Student: An isoleucine sits in a loop of this target, just after two glycines. The protein is a dinitrogenase iron-molybdenum cofactor biosynthesis domain-containing protein, or one domain of it.

Its sequence is: MKVCIPTEGEGGIDAPVGQHFGRVPTYTIVDLDTNEVEVTQNTSEHMGGVGLPPEFISKTGTHVMLCGGLGPKAVTMFEQFGIDVFVGAAGTVRDAIEAWQQGKLMEATDENACREHRHH

The starting nanobody, numbered sequentially along its chain, is: QVQLQESGGGLVQAGGSLRLSCAASGRGALIFTMGWYRQAPGKERELVATIKLSGTTDYADSVRGRFTIARDNAKNTVYLQMNSLNPEDTAVYYCNAIVVFGRSSESVDYWGQGTQVTVSS

A model of the two together, with the target as the first chain:
């Protein structure tokens, strides 16, 4: 199972969670079965590449996305790619994964995405 | 930084059951893999069971079907339910935790002090 977190700077398990999931320099991908931590450069259209961030992330083998928040279009795209998305992630990658494992993050769905979490 | 505290060991008759617990503490530690190892007098320490953060389990052949490992991520606690115990299961049981650091998947193993399990015939 691979978990993806948008990260600032060079990424890694102790890197800060990025404020905007699509406008980050890196994505940190954690494999919960192999204990591998991989950092991928964000090559989506926002960072000078092509394609929307959900499409870019779908190509990394990600099963779960943890982020601060996202809009309803992104939620719909992640659902189309079969990626579960959780919001309210803060602190480091380590903090986000711990919070998710403890059931403290809320899953974003088409139903609740228009209500947007303004509690950053 | 991670501290492991085992409990639940003791003396039990053959055919009986025990449940071991291991609670992990330590600030900022995300534990990827937890497990149980055992060591009988005069023998090498051997793997009993592991459970990954994903929930994937692995068992030594000698305990498969008799022992069950489970994990409560909210409490950072691992459990070993041991059923159908026999005298060959007599050993000190050690809790193990693997923590990953940084960008390079570097890992460190942490060990508990061990808990004695004695199975009488």
């Amino acid at each position: 199972m691979k978990v993806c977190i948008p990260t600032e700077g060079e990424g890694g398990i102790d890197a800060p969670v990025g404020q905007h999931f699509g406008r980050v320099p890196t994505y940190t991908i954690v494999d919960l079965d192999t204990n591998e931590v991989e950092v991928t450069q964000n090559t989506s259209e926002h960072m000078g590449g092509v394609g929307l961030p959900p499409e870019f992330i779908s190509k990394t083998g990600t099963h779960v996305m943890l982020c601060g928040g996202l809009g309803p279009k992104a939620v719909t795209m992640f659902e189309q790619f079969g990626i579960d998305v959780f919001v309210g992630a803060a602190g480091t990658v380590r903090d986000a994964i711990e919070a998710w494992q403890q059931g403290k993050l809320m899953e974003a769905t088409d139903e609740n995405a228009c209500r947007e979490h303004r509690h950053h | 930084q991670v501290q492991l505290q085992e409990s639940g060991g003791g003396l039990v008759q053959a055919g009986g059951s025990l449940r071991l617990s291991c609670a992990a503490s330590g600030r900022g530690a995300l534990i990827f893999t937890m497990g149980w190892y055992r060591q009988a007098p005069g023998k090498e320490r051997e793997l009993v069971a592991t459970i990954k953060l994903s929930g994937t389990t692995d068992y030594a052949d000698s305990v498969r079907g008799r022992f069950t490992i489970a994990r409560d991520n909210a409490k950072n606690t691992v459990y070993l339910q041991m059923n159908s115990l026999n005298p060959e299961d007599t050993a000190v049981y050690y809790c193990n935790a693997i923590v990953v650091f940084g960008r390079s998947s570097e890992s460190v193993d942490y060990w508990g002090q061990g808990t004695q399990v004695t199975v009488s015939s």

Tutor: Every structure and outcome here is computed rather than measured. Each variant is built on the best design so far, the incumbent, and compared with it.

Student: The starting binder has no reliable pose, so its contacts are unknown. Would you expect I98Q and G102M, both in CDR3, to help it engage the target?

Tutor: No, they should hinder engagement. The variant's placement is also uncertain, so contacts cannot explain why.

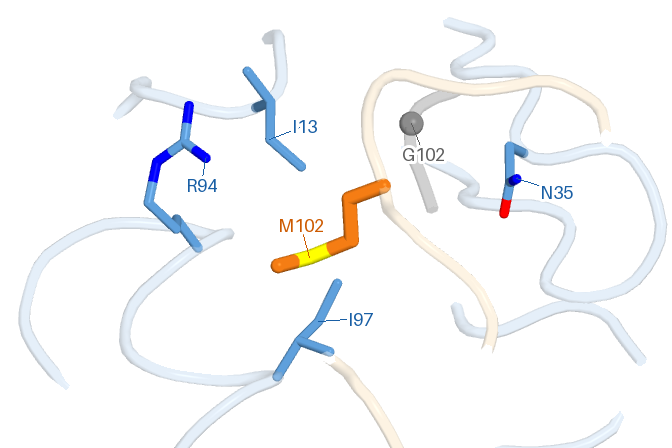
G102M near target I13, N35, R94 and I97, with the old binder laid onto the new pose, the old side chain gray, the new orange and target residues blue. Here and below, any dashes link polar atoms that lie close in one sampled model; some don't hold up in repeat predictions, and the text doesn't count them.

Student: Do S107A and V108P, also in CDR3 and without known contacts, leave the target bound more firmly?

Tutor: Yes, much more firmly in the prediction, and this becomes the incumbent. A credible pose appears, although binder A107 only grazes target N35 and binder P108 makes no lasting contact. Proline restricts the backbone, so the pair may help by shaping the loop, but neither replacement can be credited alone.

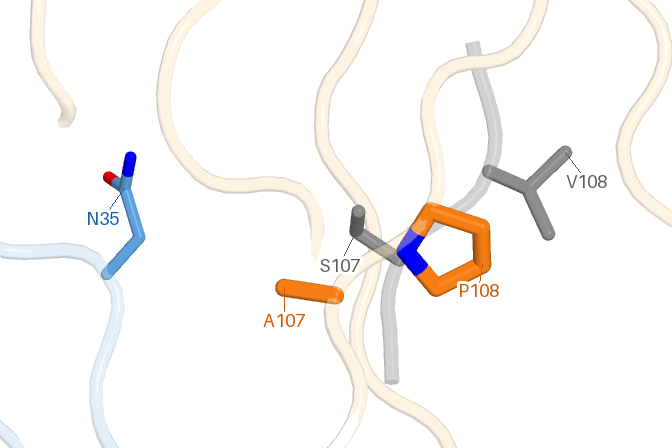
S107A and V108P, with target N35.

Student: Binder S54 in CDR2 rests against target L32 and hydrogen bonds to target D33, while binder G102 bonds backbone to backbone with target I13. Characterise the outcome of S54V with G102E.

Tutor: Greatly impaired predicted binding, with no dependable pose. Valine lacks serine's hydroxyl, and glutamate may crowd the close backbone approach that glycine allows.

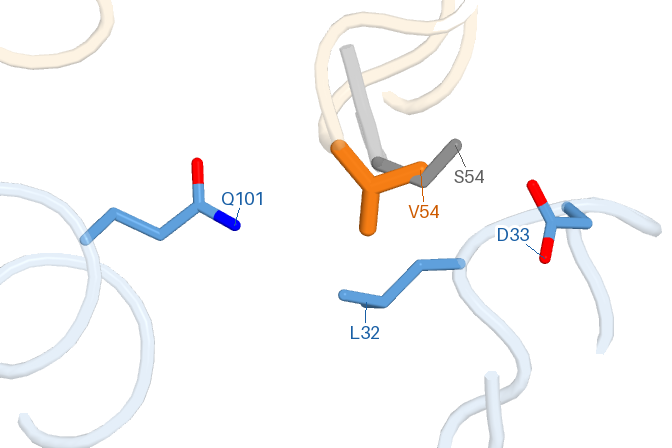
S54V with target L32, D33 and Q101, the variant laid onto the earlier pose.

Student: Binder T33 in CDR1 hydrogen bonds to target N35, and binder V100 brushes target I13, N35 and V37. Would T33N with V100G bind better or worse?

Tutor: Worse than the incumbent, as modelled. Binder N33 has no steady partner, though binder G100 bonds to target N35 through its backbone. The pose shifts, gaining hydrogen bonds to target D33 but losing packing against target I13, V37 and Q102. The new bonds apparently do not repay that loss.

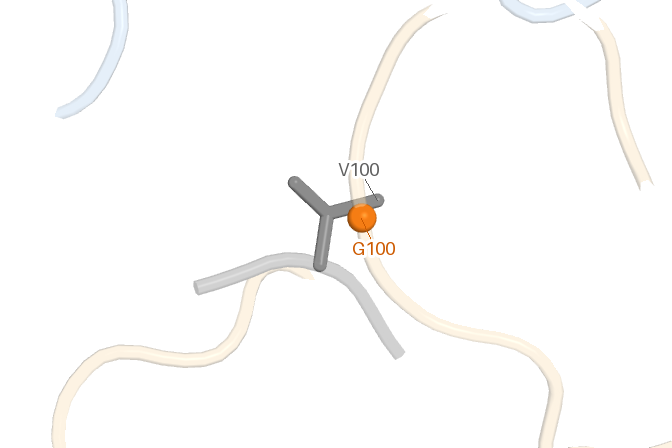
V100G, with the old binder laid onto the new pose and no target residue close enough to draw.

Student: In CDR1, binder G28 lightly touches target I13 and D14, and binder F32 lies against target V30, N35 and V37. Might G28R with F32L bind more poorly?

Tutor: Yes, far poorer binding is expected, and the pose becomes uncertain. Leucine may not cover the strand residues as a flat ring does, though the bulky arginine could also be responsible.

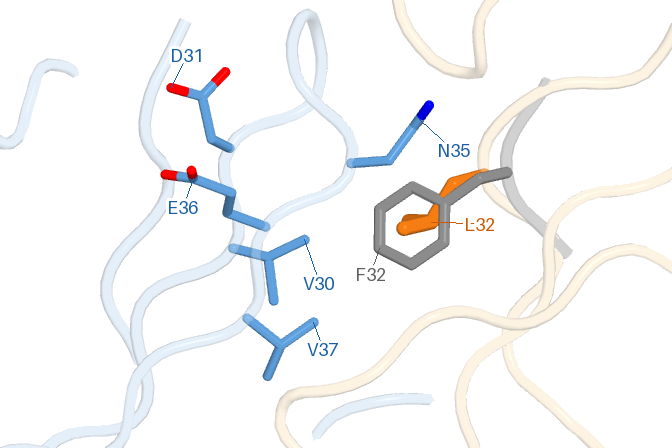
F32L with target V30, N35 and V37.

Student: Would you expect F32M, at that same strand contact, to help alongside R103Y? Binder R103 forms a salt bridge with target E10.

Tutor: No, they should hinder engagement severely. No trustworthy pose remains. The ring at binder position 32 and the charge pairing disappear together, so either could account for it.

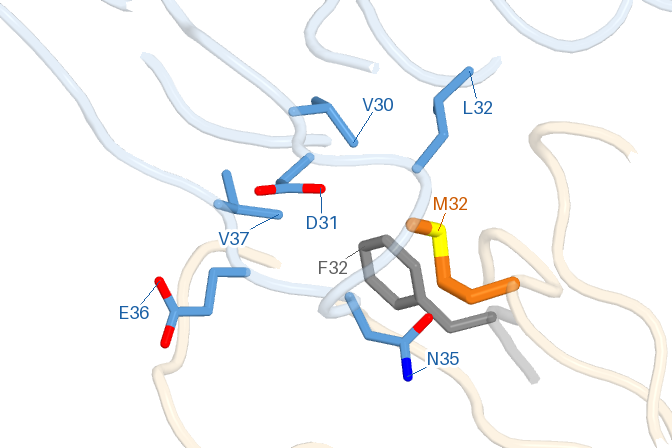
F32M with target V30, L32, N35 and V37.

Student: Binder T57 in CDR2 and V99 in CDR3 have no steady target contacts. Is the target held more firmly with T57I and V99A?

Tutor: Yes, more firmly by prediction, and this is the new incumbent, retaining S107A and V108P. Neither new residue makes a lasting contact, but the backbone of binder G28 gains a hydrogen bond to target R94. Any benefit is probably indirect, through how the loops sit.

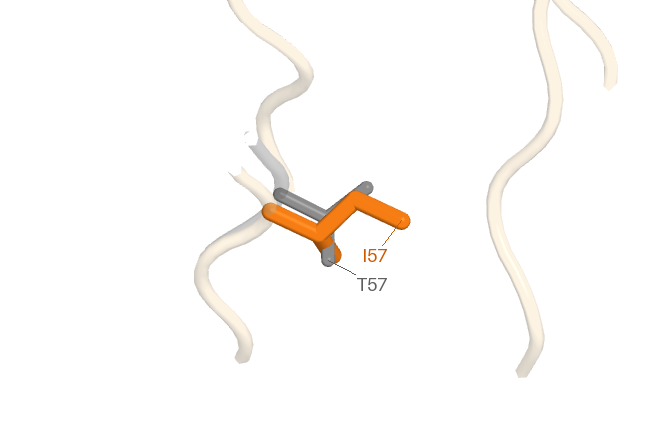
T57I, with no target residue close enough to draw.

Student: Besides that bond from G28, binder L53 nestles against target L32 and Q101, its backbone bonding to Q101. Characterise the outcome of G28P with L53M.

Tutor: Sharply impaired binding is predicted. Binder P28 lies against target R94, and binder M53 against target L32 and Q101, but both backbone bonds vanish, as does the one from binder T33 to target N35. Added packing elsewhere seems a poor substitute.

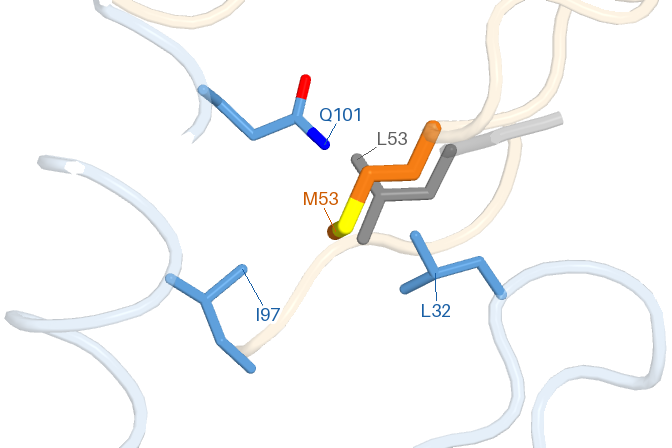
L53M with target L32, I97 and Q101.

Student: Binder S54 still meets target L32 and D33, and binder I98 leans on target N35. Would S54T with I98L bind better or worse?

Tutor: Far worse, the prediction says. Binder T54 keeps target L32 but loses the bond to D33, and binder L98 only skims target N35. Binder K52 gains a salt bridge to target D33, yet binder F32 leaves target V37. Even conservative changes of shape may upset the fit here.

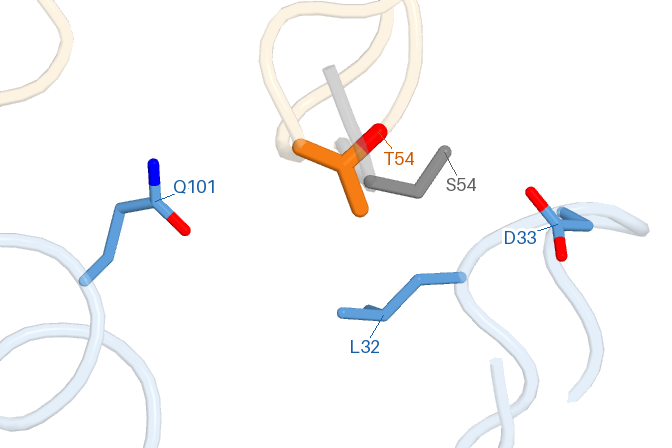
S54T with target L32, D33 and Q101.

Student: Binder K52 lies along target D33 and bonds to its backbone, and binder G102 pairs with the backbone of target I13. Might K52N with G102N bind more poorly?

Tutor: Yes, much poorer binding is expected. Binder N52 still hydrogen bonds to target D33, but binder N102 merely brushes target I13 and D14. The backbone pairing is gone, along with the bond to target R94, perhaps because a side chain holds the loop away.

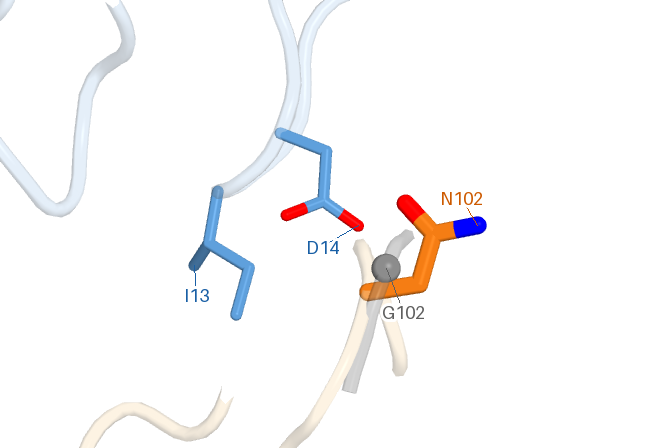
G102N with target I13 and D14.

Student: Would you expect G28R with L53M to help, given the incumbent's backbone bonds from those positions to target R94 and Q101?

Tutor: No, they should strongly hinder engagement. Binder M53 keeps leucine's contacts this time. Binder R28 forms salt bridges with target D95 and E98, but presses against the like-charged target R94 and loses the bond to it. Repulsion may offset the bridges, and binder T33 again loses its backbone bond to target N35.

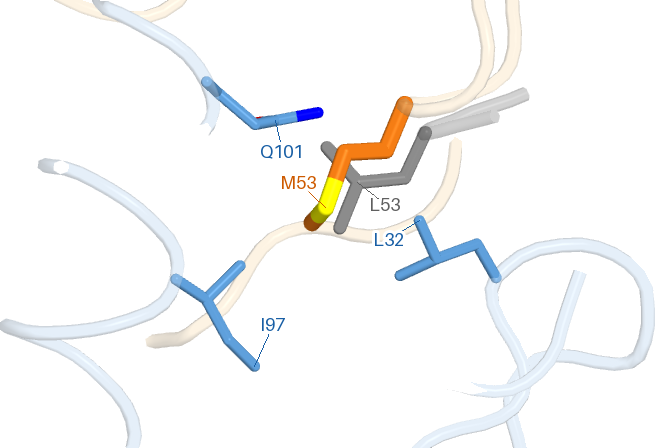
L53M beside target L32, I97 and Q101.

Student: Binder L53 and S54 together cover target L32, D33 and Q101. Do L53D and S54N leave the target bound more firmly?

Tutor: No, far less firmly in the prediction, with no convincing pose. Aspartate would put a charge against hydrophobic target L32 and near acidic D33, while asparagine may be too large for serine's place.

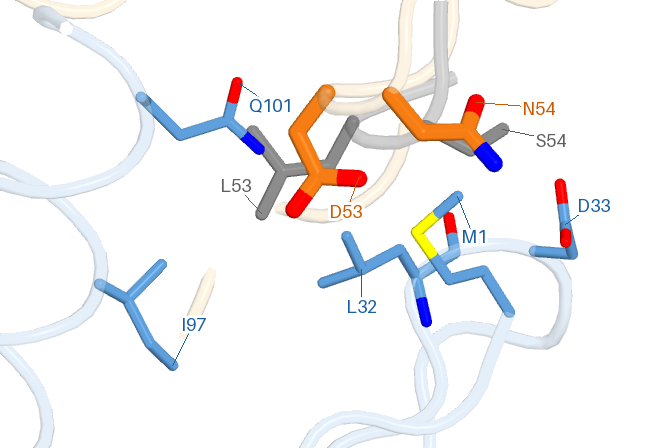
L53D and S54N with target L32, D33 and Q101, the variant laid onto the earlier pose.

Student: Binder G28 bonds to target R94, and binder T33 holds target N35 through both backbone and side chain. Characterise the outcome of G28P with T33V.

Tutor: Impaired binding, as computed. Binder P28 and V33 only graze their respective partners, and hydrogen bonds from binder S54 to target D33 and binder N73 to target Q101 also disappear. Valine matches threonine's shape without its hydroxyl, so lost polar anchoring plausibly contributes.

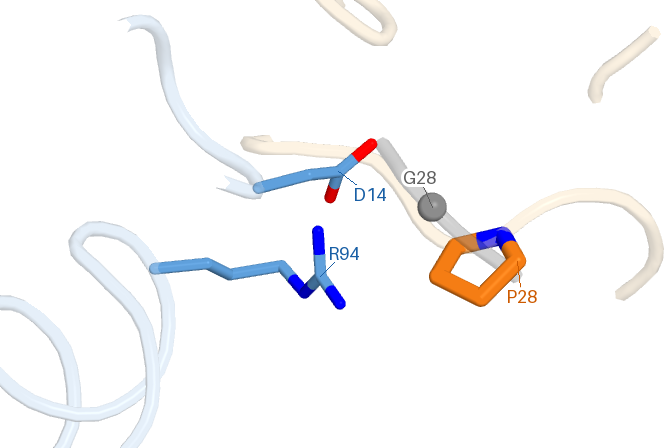
G28P with target D14 and R94.

Student: Binder L30 contacts target I13 and I97, and binder F32 spans target V30, L32, N35 and V37. Would L30V with F32A bind better or worse?

Tutor: Much worse is the expectation, and the binder cannot be reliably placed. Both side chains shrink, probably leaving that largely hydrophobic surface poorly covered.

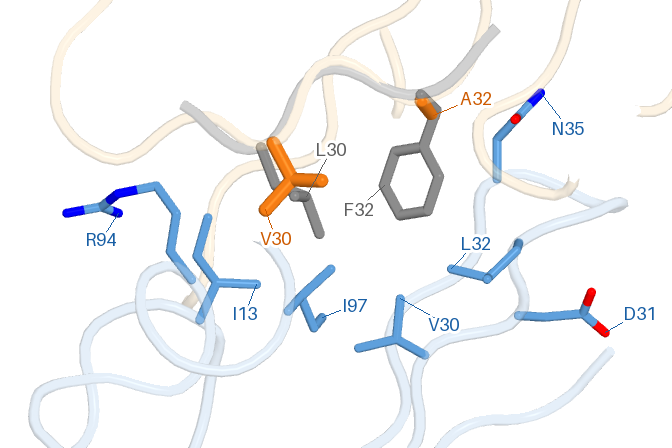
L30V and F32A with target I13, V30, L32, N35 and I97, the variant laid onto the earlier pose.

Student: Might K52L with G102D bind more poorly, altering the residues that bond to the backbones of target D33 and I13?

Tutor: Yes, far poorer binding is expected, without a settled pose. Leucine has no side-chain hydrogen bond to offer, and aspartate would bring bulk and negative charge near target D14.

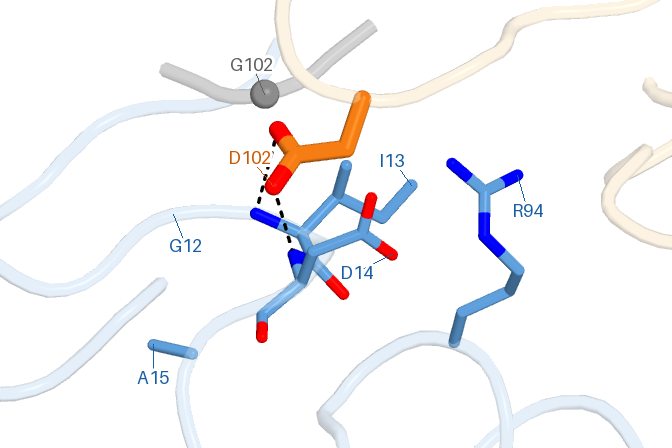
G102D with target G12, I13, D14 and R94.

Student: Which design is best overall?

Tutor: The one carrying T57I, V99A, S107A and V108P. It is predicted to bind far better than the start, with a moderately confident interface.

Its sequence is: QVQLQESGGGLVQAGGSLRLSCAASGRGALIFTMGWYRQAPGKERELVATIKLSGTIDYADSVRGRFTIARDNAKNTVYLQMNSLNPEDTAVYYCNAIAVFGRSSEAPDYWGQGTQVTVSS

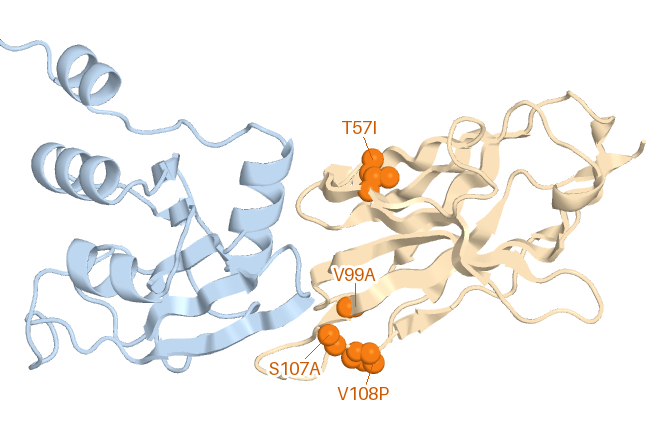
The final complex, with the target pale blue, the binder pale orange and side chains that differ from the start as orange spheres.

Student: What does this target want from a binder?

Tutor: The predictions favor hydrophobic cover surrounded by hydrogen bonds. The cover comes from aromatic binder F32 over target V30, L32, N35 and V37, and aliphatic binder L30, L53, I98 and V100 against target I13, L32, N35 and V37 respectively. Small hydroxyl residues at binder positions 33 and 54 suit target N35 and D33, while binder K52 and R103 meet target D33 and E10. Glycines at binder positions 28 and 102 allow backbone bonds to target R94 and I13, and framework N73 and A74 reach target Q101 and Q102.

Replacements always come in pairs here, so individual roles remain inferences. Still, the predictions argue against enlarging those glycines, removing the ring, disturbing the hydroxyls or placing charge against target L32. The modelled gains come from positions with little or no direct contact.